Q: What surface does this nanobody cover on its target, a rhodanese domain-containing protein?

A: A mostly helical patch, with nonpolar and aromatic side chains alongside charged ones. The structures and binding outcomes here all come from computation, not experiment.

Q: Both chains are numbered sequentially. The target is MTRFRLSFLLCFLVLGLQYAAGQSLPYQTLLKGLYDSNFPVVKPEQITDLKSYQVLDAREKGEFQVSHLQTAKWVGHKTFSLKSVAELDKNKPVLIYCTVGARSEEIGKTLQKAGFKKVYNLYGGILHWVNEGRPVFANGKPTLQVHTYSKPWSIWLSKGEKVY

The starting binder is QVQLVETGGGSVQAGDSLTLSCAASERISSFKSIGWYRQVPGKEREPVAALLNVLSMTNYADSVEGRFTISRDNAKNTMYLRMSSLKPEDTAVYYCAASRRFRDWFDFDYWGQGTQVTVSS

What does phenylalanine do in place of Leu55, a CDR2 residue lying against the target's Thr29, Leu30 and Trp156?

A: It is predicted to impair binding. The ring keeps those partners and reaches the target's Pro26, but the binder's Val54 loses Thr29. The extra bulk may displace its neighbor.

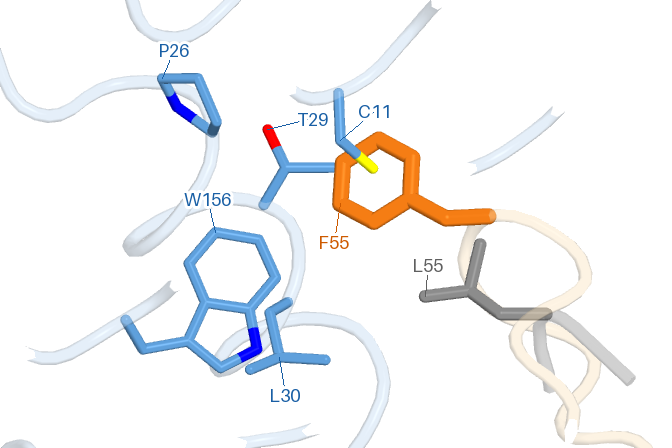
Phenylalanine (orange) in place of Leu55 (gray), with target residues including Thr29, Leu30 and Trp156 in blue. The close-ups each come from a single predicted structure, whose polar contacts are dashed; some don't hold up in repeat predictions, and the text doesn't count them.

Q: In CDR3, Phe102 rests on the target's Leu34, Tyr149 and Trp153. What about leucine in its place?

A: This mutation is predicted to impair binding severely. The variant has no reliable modelled pose, so its contacts are unknown. Perhaps leucine cannot cover that surface as a flat ring does.

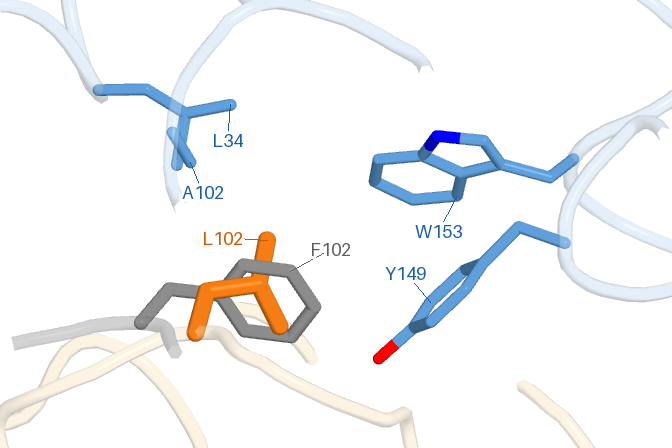
Leucine in place of Phe102, with the target's Leu34, Tyr149 and Trp153.

Q: And glutamine in place of Phe102, at that same nonpolar site?

A: It too is predicted to impair binding sharply, and the pose is again uncertain. With nonpolar and polar replacements faring alike, the aromatic ring probably matters.

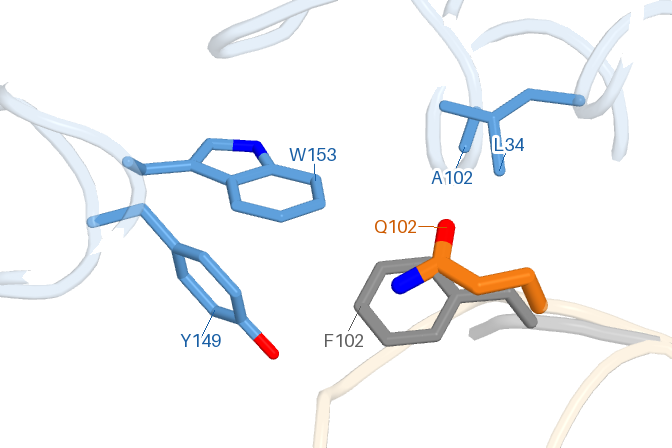
Glutamine in place of Phe102, with the target's Leu34, Tyr149 and Trp153.

Q: The binder's Arg103, in CDR3, touches the target's Glu106. What does lysine do in its place?

A: Binding is predicted to stay about the same, so the parent is kept. Lysine still touches Glu106, though the binder's Arg101 loses its salt bridge there. One long, positive side chain apparently serves much like another.

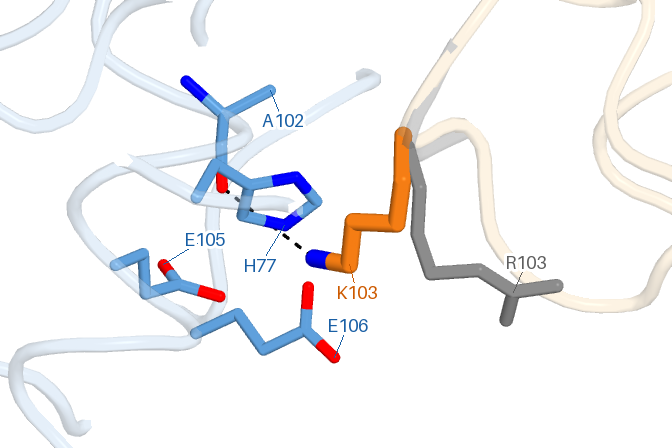
Lysine in place of the binder's Arg103, with the target's His77 and Glu106.

Q: Trp105 in CDR3 lies against the target's Tyr149, Pro152 and Trp153, hydrogen-bonding to Ser150 and, through its backbone, to Tyr149. What about phenylalanine in its place?

A: That is predicted to impair binding. Phenylalanine holds on to Tyr149 and Trp153 but loses Pro152 and Ser150, probably because it is smaller and lacks the indole NH. Salt bridges from the binder's Arg101 and Asp104 also disappear.

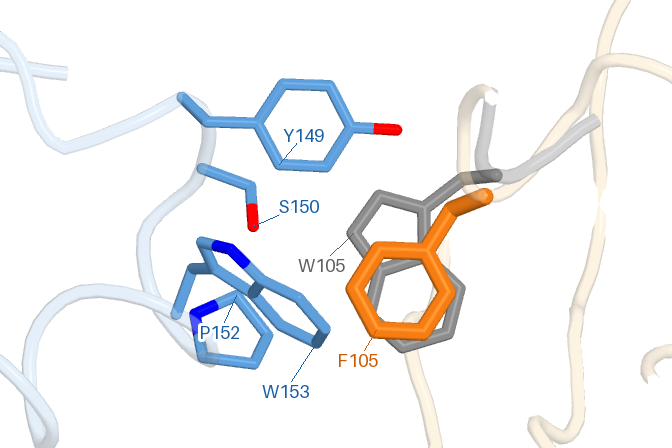
Phenylalanine in place of Trp105, with the target's Tyr149, Ser150, Pro152 and Trp153.

Q: Asp104 in CDR3 forms a salt bridge with the target's Lys78, and touches and hydrogen-bonds to its Tyr149. What about asparagine in its place?

A: Asparagine is predicted to improve binding, and this variant becomes the parent. It keeps the Tyr149 interactions without the Lys78 bridge. The binder's Arg103 gains a salt bridge to the target's Glu106, while Phe102 loses touch with the target's Tyr149. A neutral amide may cost less to shield from water than a charged group.

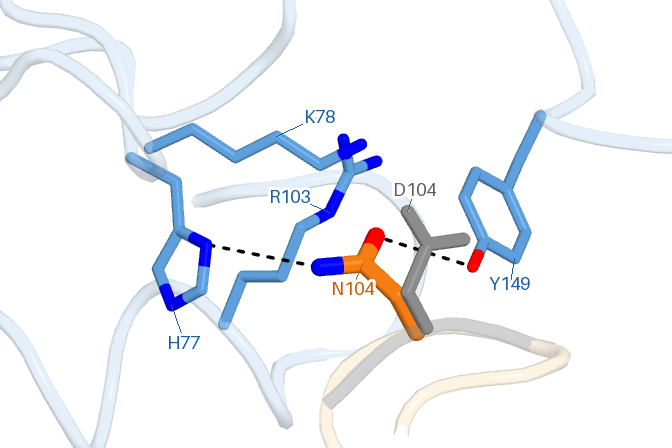
Asparagine in place of Asp104, with the target's Lys78, Arg103 and Tyr149.

Q: Val54 in CDR2 sits against the target's Thr29, Leu30 and Gly33. What follows from glycine in its place?

A: It is predicted to impair binding greatly. Glycine makes no lasting contact, and the binder's Leu55 loses a contact with the target's Pro26. Removing the side chain likely leaves a gap and loosens the loop.

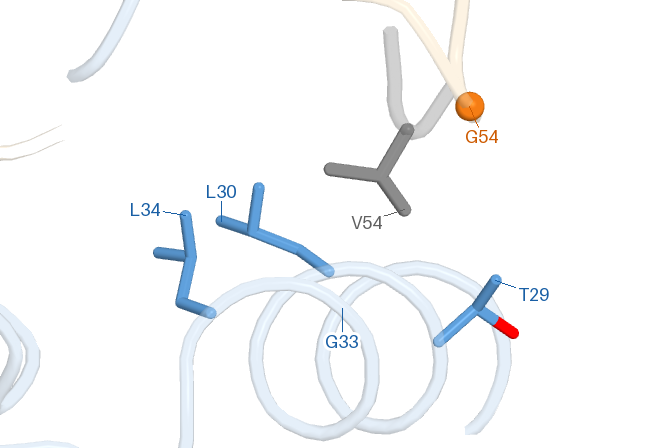
Glycine in place of Val54, with the target's Thr29, Leu30 and Gly33.

Q: What about alanine in place of Trp105, which spans the target's Tyr149, Ser150, Pro152 and Trp153?

A: The mutation is predicted to impair binding. Alanine retains only the Tyr149 interactions, and the binder's Met57 loses Pro152. The binder's Asn59 gains hydrogen bonds to Ser150 and Trp153, and its Phe102 reaches the target's Ala102, which may partly compensate.

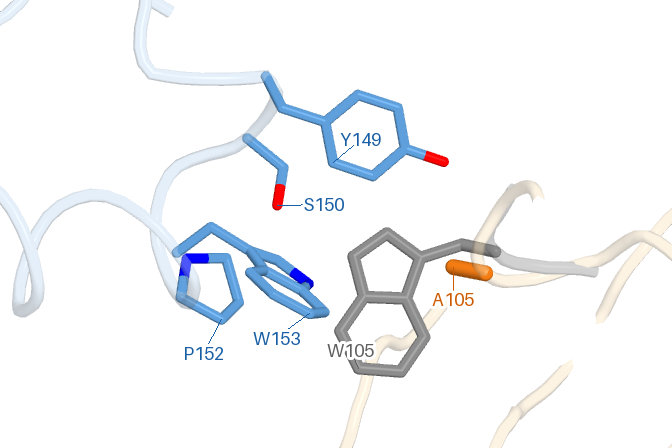
Alanine in place of Trp105, with the target's Tyr149, Ser150, Pro152 and Trp153.

Q: Trp105 makes the same contacts in the Asn104 parent as at the start. How does phenylalanine fare in its place here?

A: Here it is predicted to impair binding heavily. The target's Ser150 and Pro152 are lost again, and the binder's Arg103 trades its Glu106 salt bridge for contact with the target's His77. Phenylalanine fares worse than alanine, so lost bulk cannot be the whole explanation.

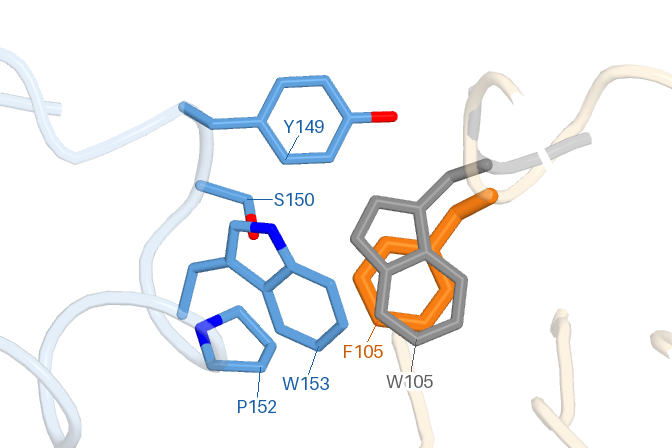
Phenylalanine in place of Trp105, with the target's Tyr149 through Trp153 region.

Q: The binder's Asn104 touches and hydrogen-bonds to the target's Tyr149. What does phenylalanine do in its place?

A: It is predicted to impair binding. The ring only grazes Tyr149, and the missing hydrogen bond is a likely cost.

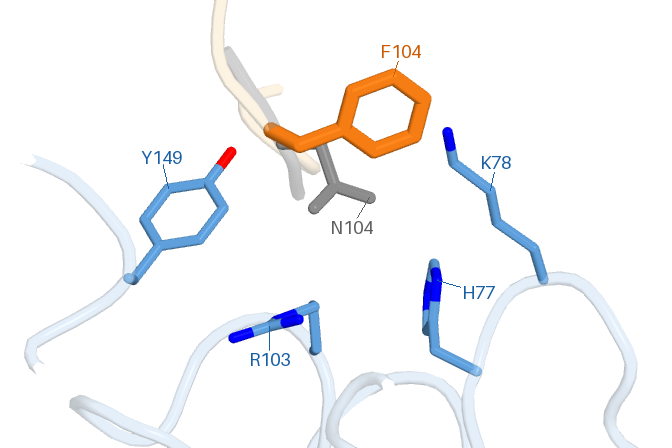
Phenylalanine in place of Asn104, with the target's His77, Lys78 and Tyr149.

Q: And tryptophan in place of Asn104, beside Tyr149?

A: This variant is predicted to impair binding drastically, and it cannot be placed on the target with confidence. The indole may be too large to mimic the amide.

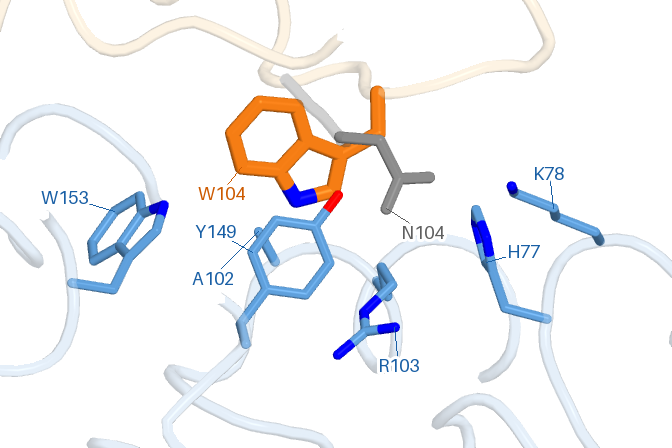
Tryptophan in place of Asn104, with the target's Lys78, Tyr149 and Trp153.

Q: What about phenylalanine in place of Val54, against the target's Thr29, Leu30 and Gly33?

A: That mutation is predicted to impair binding. The ring trades Thr29 for the target's Leu34, and the binder's Leu55 loses the target's Pro26. Given the glycine result, this site seems to suit a compact side chain.

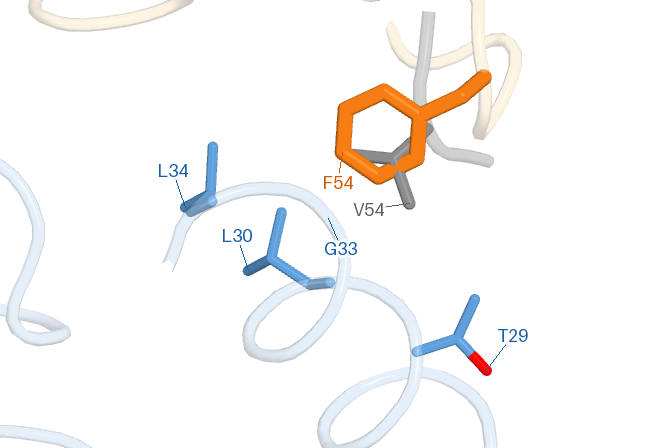
Phenylalanine in place of Val54, with the target's Thr29, Leu30, Gly33 and Leu34.

Q: How about leucine in place of Asn104, the hydrogen-bond partner of the target's Tyr149?

A: Leucine is predicted to impair binding severely, and no dependable pose emerges. It is near asparagine in size, which suggests that polarity matters here.

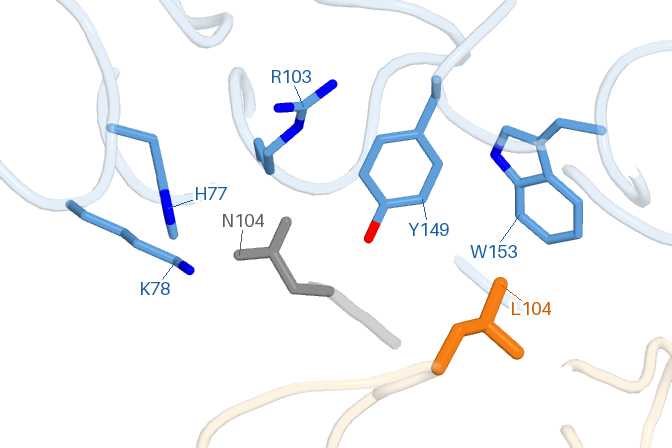
Leucine in place of Asn104, overlaid on the parent's pose, with the target's Lys78 and Tyr149.

Q: The binder's Arg103 now touches the target's Glu106 and forms a salt bridge with it. What does valine do in its place?

A: It is predicted to improve binding, so this variant, which keeps Asn104, becomes the parent. Valine leaves Glu106 and rests against the target's own Arg103. Dropping a positive charge near that arginine may ease repulsion, which lysine would not have done.

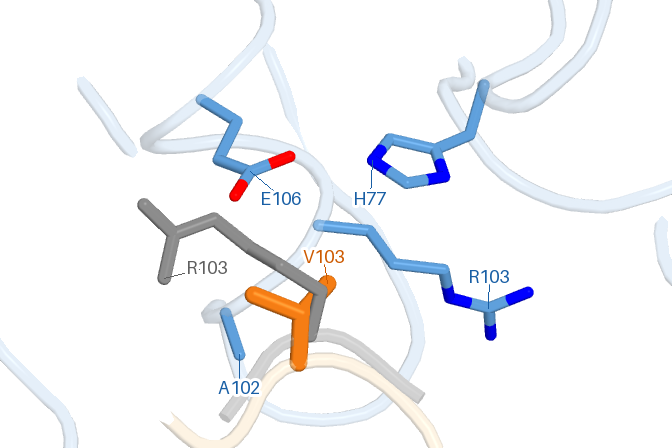
Valine in place of the binder's Arg103, with the target's Arg103 and Glu106.

Q: Asn59 in CDR2 touches the target's Pro152. What about aspartate in its place?

A: Aspartate is predicted to impair binding. It still touches Pro152, so the contacts do not explain the result. A charge beside the nonpolar proline ring may be unfavorable.

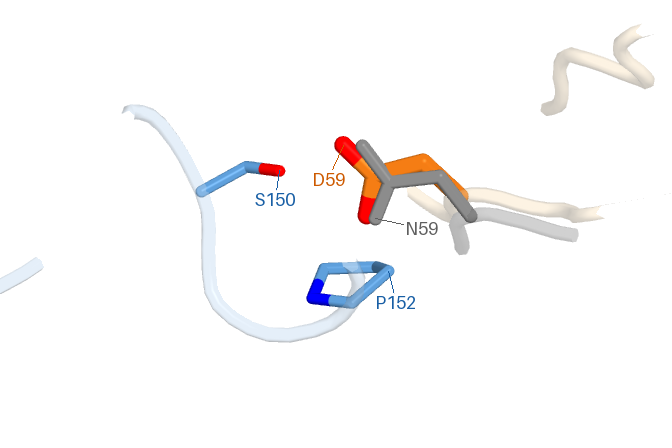
Aspartate in place of Asn59, with the target's Ser150 and Pro152.

Q: Leu52 in CDR2 lies against the target's Leu34 and Trp153. What about tyrosine in its place?

A: This is predicted to impair binding greatly, with no trustworthy pose. A rigid, hydroxyl-tipped ring may not fit where leucine does.

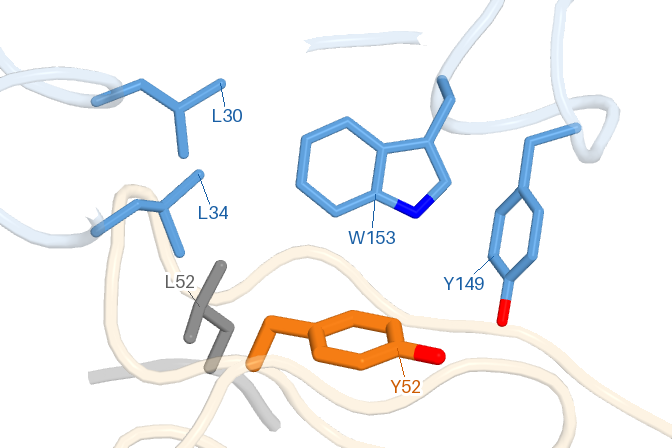
Tyrosine in place of Leu52, with the target's Leu34 and Trp153.

Q: Which design comes out best?

A: The one with asparagine in place of Asp104 and valine in place of Arg103. It is predicted to bind far better than the start, with a confidently modelled interface. Its sequence is QVQLVETGGGSVQAGDSLTLSCAASERISSFKSIGWYRQVPGKEREPVAALLNVLSMTNYADSVEGRFTISRDNAKNTMYLRMSSLKPEDTAVYYCAASRRFVNWFDFDYWGQGTQVTVSS

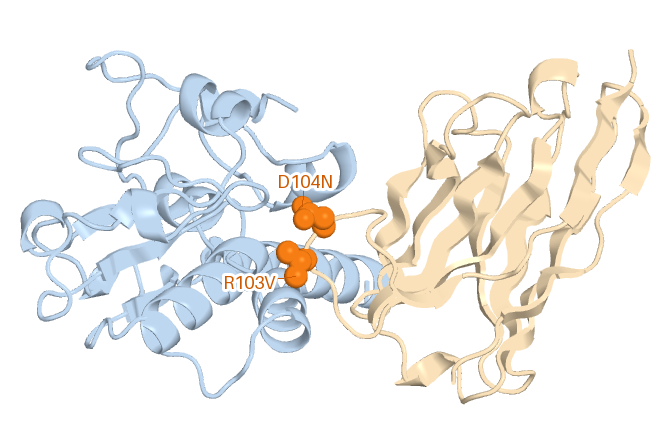
The final complex, with the target pale blue, the binder pale orange and the mutated side chains as orange spheres.

Q: What does this target want from a binder?

A: The predictions favor nonpolar side chains of closely matched size over the target's Leu30, Leu34, Trp153 and Trp156. In the binder, that means aliphatic Leu52, Val54 and Leu55, aromatic Phe102, and Trp105, which also hydrogen-bonds to the target's Ser150. They prefer neutral amides at binder positions 59 and 104, and a short, uncharged valine at 103. The binder's Lys32, Met57 and Arg101 also make contacts but are untested.

They disfavor aromatic rings at binder positions 52, 54 and 55, glycine at 54, smaller replacements at 102 or 105, aspartate at 59, and hydrophobic residues at 104. A salt bridge is not automatically worth keeping, since both mutations predicted to improve binding give one up.